The target was the polyketide cyclase / dehydrase and lipid transport protein of Arboricoccus pini.

Target sequence: MPRKLALGLMAAAFTFAMAAEADAADVRKRREYGSTPEQAWAVIKDFCSISTWHPGIKSCELSTKDGATVRTLTTQDGAKFVEQLVSADDKTTTLTYKILESPLPVQNYVSSIKVGWDDDGCEVVWTSKFDPKGASEADAIKAVTDVYTAGLKGLTRVLKQT

Starting minibinder sequence: MTKEEFKKELDELFKAFVKEMEKNGEFTEETIEEAYELYKKYLKENGLPPLSYFFFIVQLAMFAD

Backbone model:
């Protein structure tokens, strides 16, 4: 690795912030694909498929906790996202889940991924509501937004681009 | 420099970094791990906390073509 490129790098997403009392943060990201809504929903409703399309996720394992489906996502460096399935609704083509444990600077995190129609293909909308944890609201929003942006870009590995 | 200005500069540097890696054929798992080790060393020497490897990968993926 060229040393001049390494010297140019600086930390972006990991900053100290004093927590301030604020309303819950929201994130919403959207991307269009050439695949049909049915094709996109087949991918999204599979709770472990995220390991095939999200570039930050190495593997996924399902388990059951207190009657609920849980996925454990493992990153390339061994960090864990432990997430509980809330619902996978075929009528609205919406997957809803919550975080039990994660490296994201968030708490009280609930998220949905919704598939919809868009022109000749589909759209996928990834949303969440959460409180910041150990970071400013702005830094927590950026961390989640970046994860969604990378994931929606990575979905082109399994869905057609427009 | 403000936090916002710093973050914007870092985004531009990540974009340039990804393009340089692609140009040199250095965009492999081994070269990404080596880049991360240099990135961590640079930030530590400047008293800054580095991104975790997960977030580093997220940043690279956002800017890769």

All structures and outcomes described here were predicted, and none was measured.

The first step, F54I in the binder's third helix, gave a far poorer predicted binder. Phe54 had rested against Gly56, Thr75, Phe81 and Val147 of the target, whereas the isoleucine variant could not be placed with confidence. This largely nonpolar patch probably suited a broad aromatic ring better than a shorter, branched side chain. The starting design remained the parent sequence.

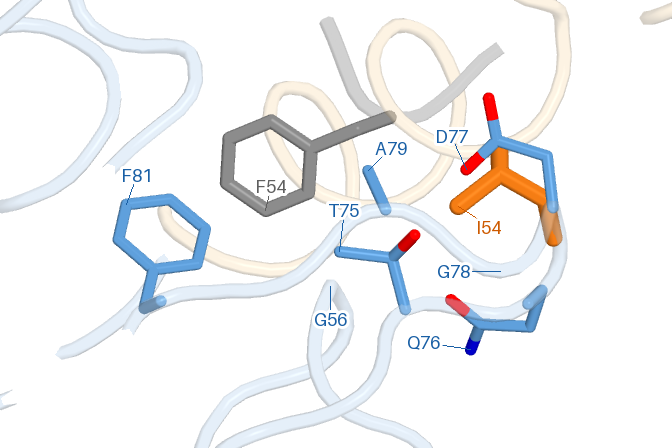
F54I overlaid on the parent pose, with the old side chain in gray, the new one in orange and target residues, including Gly56, Thr75 and Phe81, in blue. Dashes in these pictures mark polar contacts in a single prediction; only those that persist from model to model count as bonds in the text.

The paired mutations M21L/F55V produced a large predicted loss and were dropped. Binder Met21, in the first helix, had no stable contact with the target, while Phe55, in the third, lay against target Leu104 and Ala143. No reliable binding mode emerged for the variant. Valine may have been too short to reach these residues, although an effect of M21L could not be excluded.

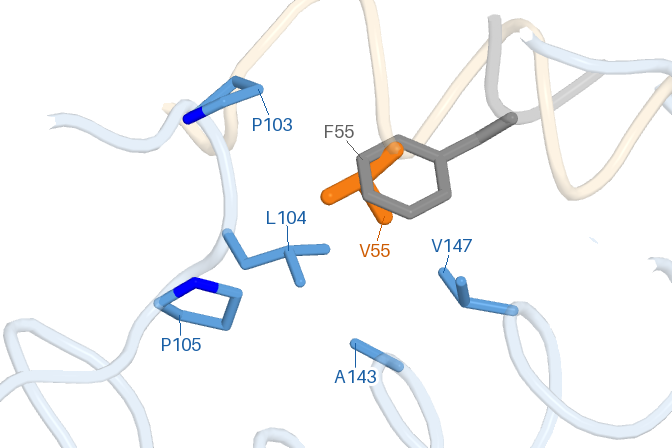
F55V near target Pro103, Leu104, Ala143 and Val147.

With F17L, the design came out ahead in the prediction and became the parent sequence. Neither phenylalanine nor leucine at this first-helix position touched the target consistently, so direct contacts did not explain the gain. The binder did shift on the target, perhaps because the smaller side chain altered how its helices fitted together.

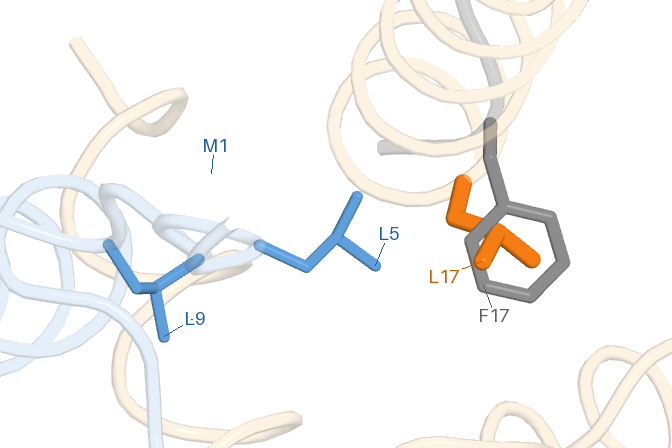
F17L shown with target Met1, Leu5 and Leu9.

The next step introduced V58Y/Q59E into the third helix, and the modelled interface deteriorated sharply. In the parent sequence, Val58 sat against target Asp146 and Val147, and Gln59 formed a hydrogen bond with Asp146. The variant had no dependable placement and was discarded. Tyrosine may have crowded the site, and glutamate may have been repelled by Asp146, but the two effects could not be separated.

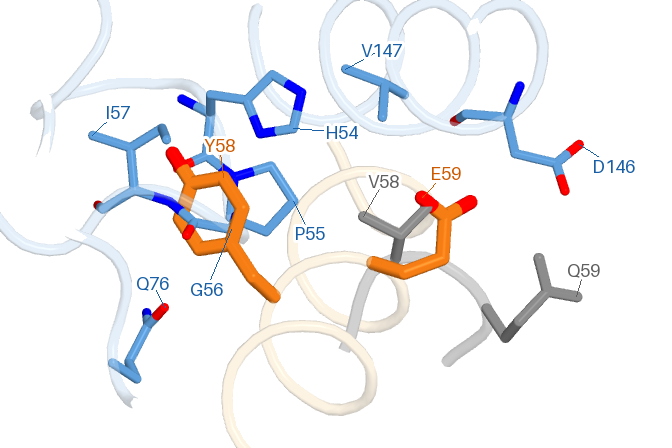
V58Y/Q59E superimposed on the parent pose, near target Pro55, Gly56, Asp146 and Val147.

V58W, made alone, was predicted to be very harmful. Valine's contacts with target Asp146 and Val147 gave way to a complex that could not be modelled confidently. Because binder Gln59 was unchanged, a large ring at position 58 was sufficient for the loss, which suggested that there was little spare room against the target helix. Valine was retained.

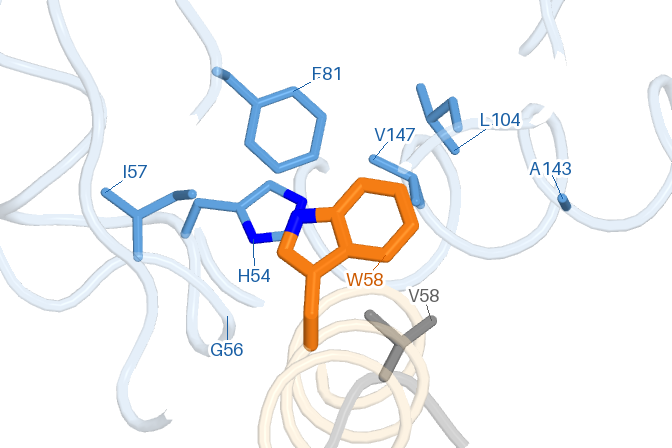
V58W overlaid on the parent pose, among target His54, Phe81, Ala143 and Val147.

L38V/M62N yielded a better predicted binder, and both mutations were carried forward. Binder position 38, in the second helix, made no lasting target contact before or after. In the third helix, Met62 had leaned on target Asp146 and Thr149, with its backbone hydrogen-bonded to Lys153. Asn62 preserved the Thr149 and Lys153 interactions, touched Ala150, and formed hydrogen bonds to the backbone of Asp146 and Ala150. A short amide is well suited to bonding with an exposed main chain, but this step did not establish which mutation was responsible.

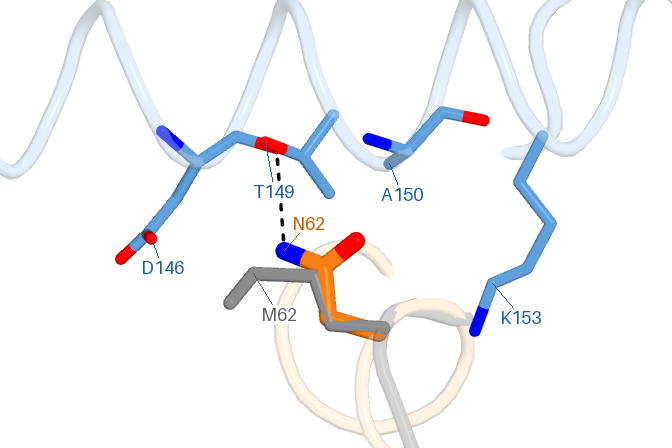
M62N beside target Asp146, Thr149, Ala150 and Lys153.

Q59D brought a large predicted loss and was not kept. The neutral amide of Gln59 had been hydrogen-bonded to target Asp146, and aspartate instead put a second negative charge beside that residue. The binder moved, and its Phe55 and Ile57 lost contact with target Pro103 and Gln76, respectively. Trading a hydrogen bond for charge repulsion was the likely cause.

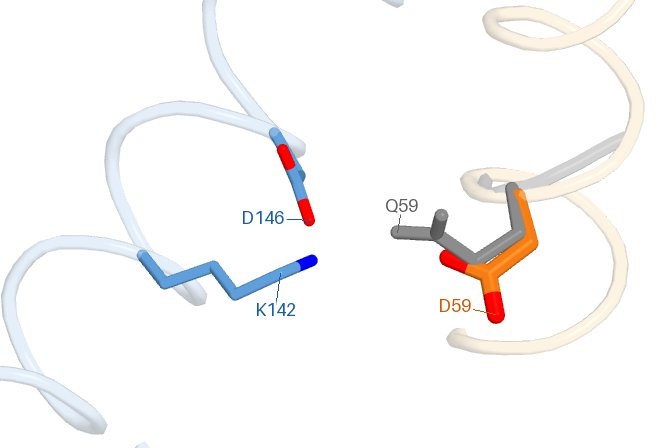
Q59D with target Lys142 and Asp146.

The F54N/V58F variant came out far behind in the prediction and was set aside. Binder Phe54 and Val58 had together covered the target surface from Gly56, Thr75 and Phe81 across to Asp146 and Val147, and without them no convincing pose was found. Either mutation could have sufficed, since one put a small polar group on a mostly nonpolar patch and the other put a ring where tryptophan had not been tolerated.

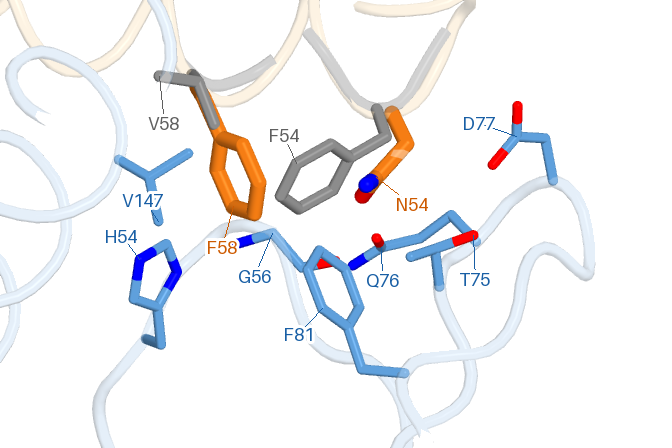
F54N/V58F laid over the parent pose, with target Gly56, Thr75, Phe81 and Val147.

After F54L/Q59L, the design was a much poorer predicted binder, and the parent sequence stood. Its position on the target became uncertain. Leucine preserved the hydrophobic character of binder position 54 but not the flat ring that had met target Phe81, and at position 59 it could not hydrogen-bond to target Asp146. Hydrophobicity alone seemed insufficient, though the share of each mutation was unknown.

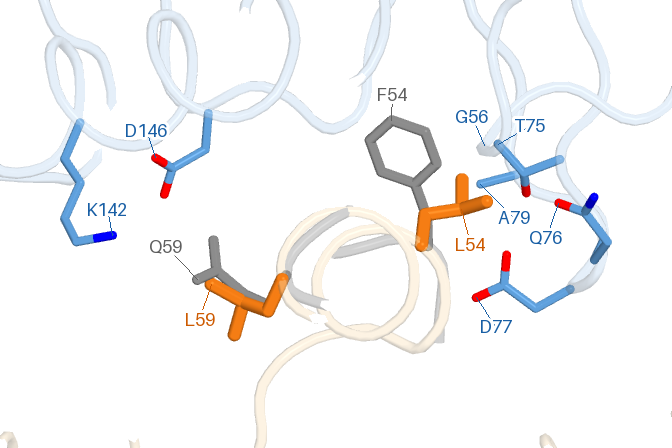
F54L/Q59L superimposed on the parent pose, near target Gly56, Thr75, Lys142 and Asp146.

Q59Y/A61L was predicted to be strongly harmful and was not adopted. Binder Tyr59 only grazed target Lys142 and Asp146, replacing glutamine's hydrogen bond. Leu61, also in the third helix, kept alanine's contact with target Pro55 and its backbone bond to Lys153, and additionally reached Ala150. In the shifted pose, binder Leu51 met target Met10, while Asn62 rested against Asp146 but no longer bonded to its backbone. Binder Phe55 and Ile57 also parted from target Pro103 and Gln76. The added packing apparently did not compensate for what was lost.

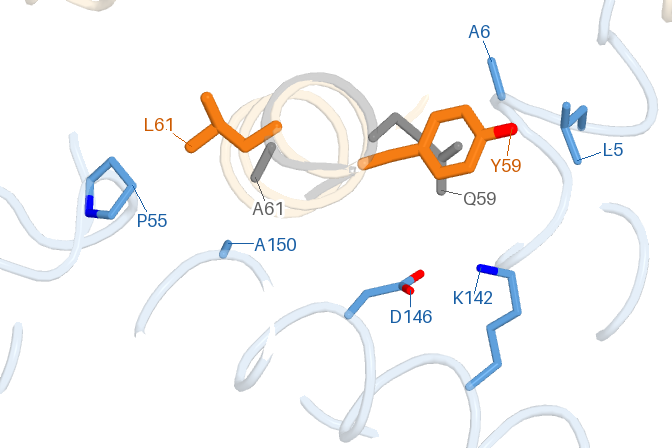
Q59Y/A61L with the old binder laid onto the new pose, near target Pro55, Lys142, Asp146 and Ala150.

Y53W/N62Q left the prediction essentially unchanged. Binder Trp53, in the third helix, lay against target Gln76 and Asp77 as tyrosine had, and added a backbone hydrogen bond to Asp77. Gln62 still bonded to the backbone of target Asp146 but no longer engaged Ala150. As the pose shifted, binder Glu29 gained packing and a hydrogen bond with target Gln76, whereas Phe55 lost target Pro103 and Ile57 lost Gln76. These changes may have offset one another, and the parent sequence was kept.

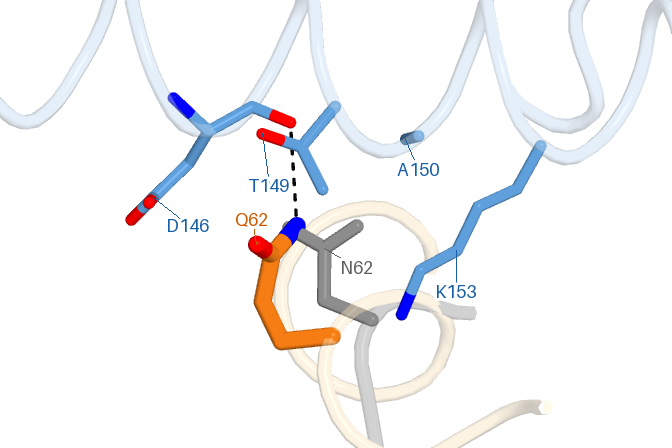
N62Q alongside target Asp146, Thr149, Ala150 and Lys153.

N62L was predicted to be harmless, though it offered no advantage and was not taken forward. Leucine gave up the hydrogen bonds to the target backbone at Asp146 and Ala150, but packed against Asp146 and Thr149 and kept its own backbone bond to Lys153. Binder Phe55 lost contact with target Pro103. Nonpolar packing thus appeared able to substitute for asparagine's bonds, which cautioned against crediting the earlier L38V/M62N gain to those bonds alone.

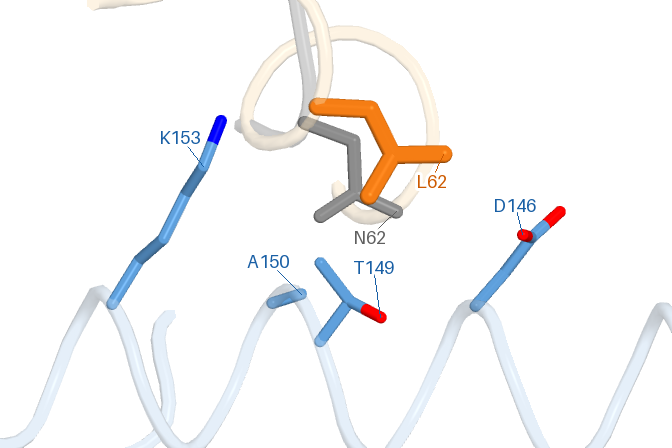
N62L facing target Asp146, Thr149, Ala150 and Lys153.

With I57H in the third helix, the modelled interface deteriorated. Ile57 had touched both Pro55 and Gln76, on two loops of the target. Histidine stayed against Pro55 and formed a hydrogen bond to its backbone, but the Gln76 contact disappeared and the binder shifted. An aliphatic side chain spanning both loops seemed more valuable than the extra bond, and isoleucine remained.

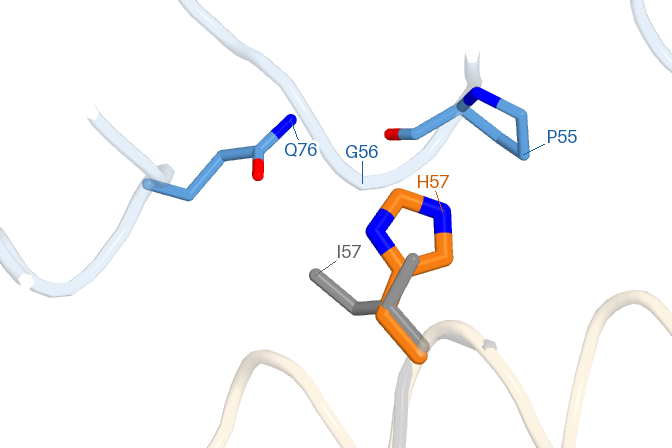
I57H near target Pro55, Gly56 and Gln76.

A predicted loss followed V58I/Q59N, and neither mutation was retained. Binder Ile58 maintained valine's contacts with target Asp146 and Val147 and extended to Ala150. Asn59, one methylene shorter than glutamine, lost the bond to Asp146 and had no persistent partner, while binder Phe55 drew away from target Pro103. Insufficient reach at position 59 was a plausible explanation, although the added bulk at position 58 may have contributed.

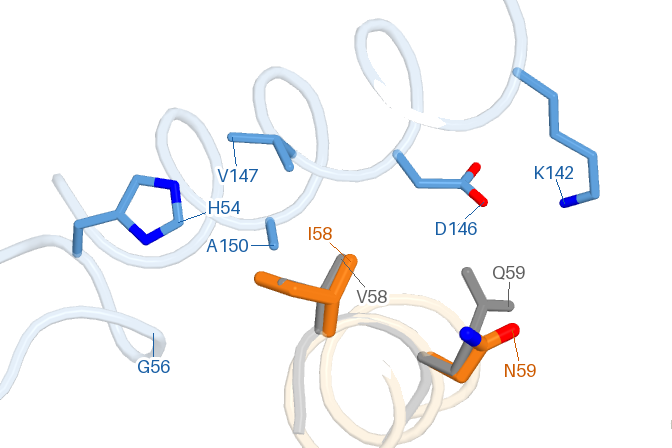
V58I/Q59N with target Lys142, Asp146, Val147 and Ala150.

M21I/F55M improved the modelled interface, and the pair entered the parent sequence. Binder position 21 still had no regular contact with the target. Phe55 had lain against Pro103 and Leu104 in a target loop, whereas Met55 settled against Ala143 and Val147 in the target helix, and binder Val58 gained a contact with Ala150. The long, flexible methionine may have let the two helices fit more closely, but its effect was not isolated from that of M21I.

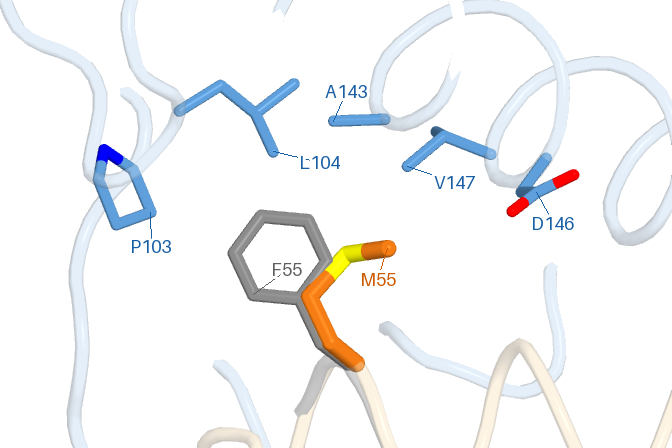
F55M among target Pro103, Leu104, Ala143 and Val147.

V58H/D65Q came out far behind in the prediction and was rejected. Binder Val58 had fitted against target Asp146, Val147 and Ala150, while Asp65, at the binder's C-terminus, only brushed Lys153. The variant could not be positioned reliably. Given the other rings tried at position 58, histidine was the likelier cause, although D65Q was never examined alone.

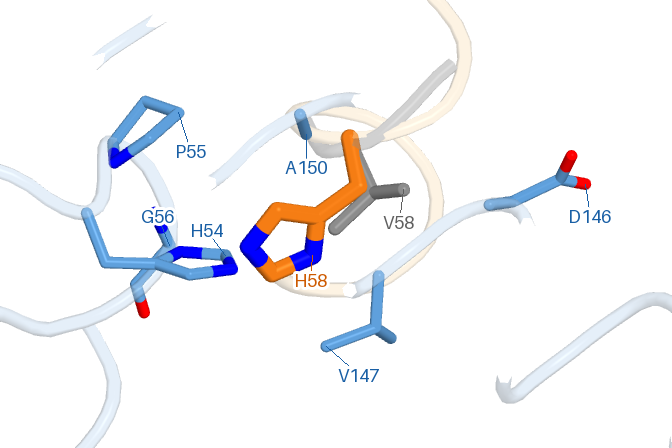
V58H overlaid on the parent pose, near target Pro55, Asp146, Val147 and Ala150.

The best design overall carried F17L/M21I/L38V/F55M/M62N. It was a far better predicted binder than the starting design, and its interface was modelled with confidence.

Final sequence: MTKEEFKKELDELFKALVKEIEKNGEFTEETIEEAYEVYKKYLKENGLPPLSYFMFIVQLANFAD

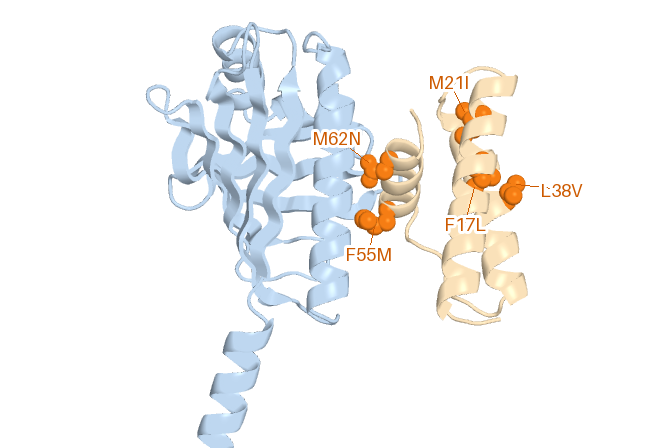
The whole final complex, with the target in pale blue, the binder in pale orange and the side chains that differ from the start as orange spheres.

Taken together, the predictions favored an interface carried by the binder's third helix. At its center they preferred an aromatic Phe54 against target Gly56, Thr75, Phe81 and Val147, a compact Val58 against Asp146, Val147 and Ala150, and a neutral Gln59 long enough to hydrogen-bond to Asp146. Around these, they favored an aliphatic Ile57 spanning target Pro55 and Gln76 and, in combination with Ile21, a flexible Met55 against target Ala143 and Val147. An aromatic residue at position 53 covered target Gln76 and Asp77, and the backbones of binder Ala61 and Ala64 bonded to target Lys153. Position 62 was more permissive, accepting asparagine, leucine or, alongside Trp53, glutamine.

The predictions disfavored smaller side chains at position 54, rings at position 58, histidine at position 57 and a negative charge at position 59, where every variant lacking glutamine fell behind. Each predicted gain also included a hydrophobic substitution without steady target contact, at position 17, 21 or 38, which suggested that the supporting helices mattered as well, although only F17L showed this in isolation.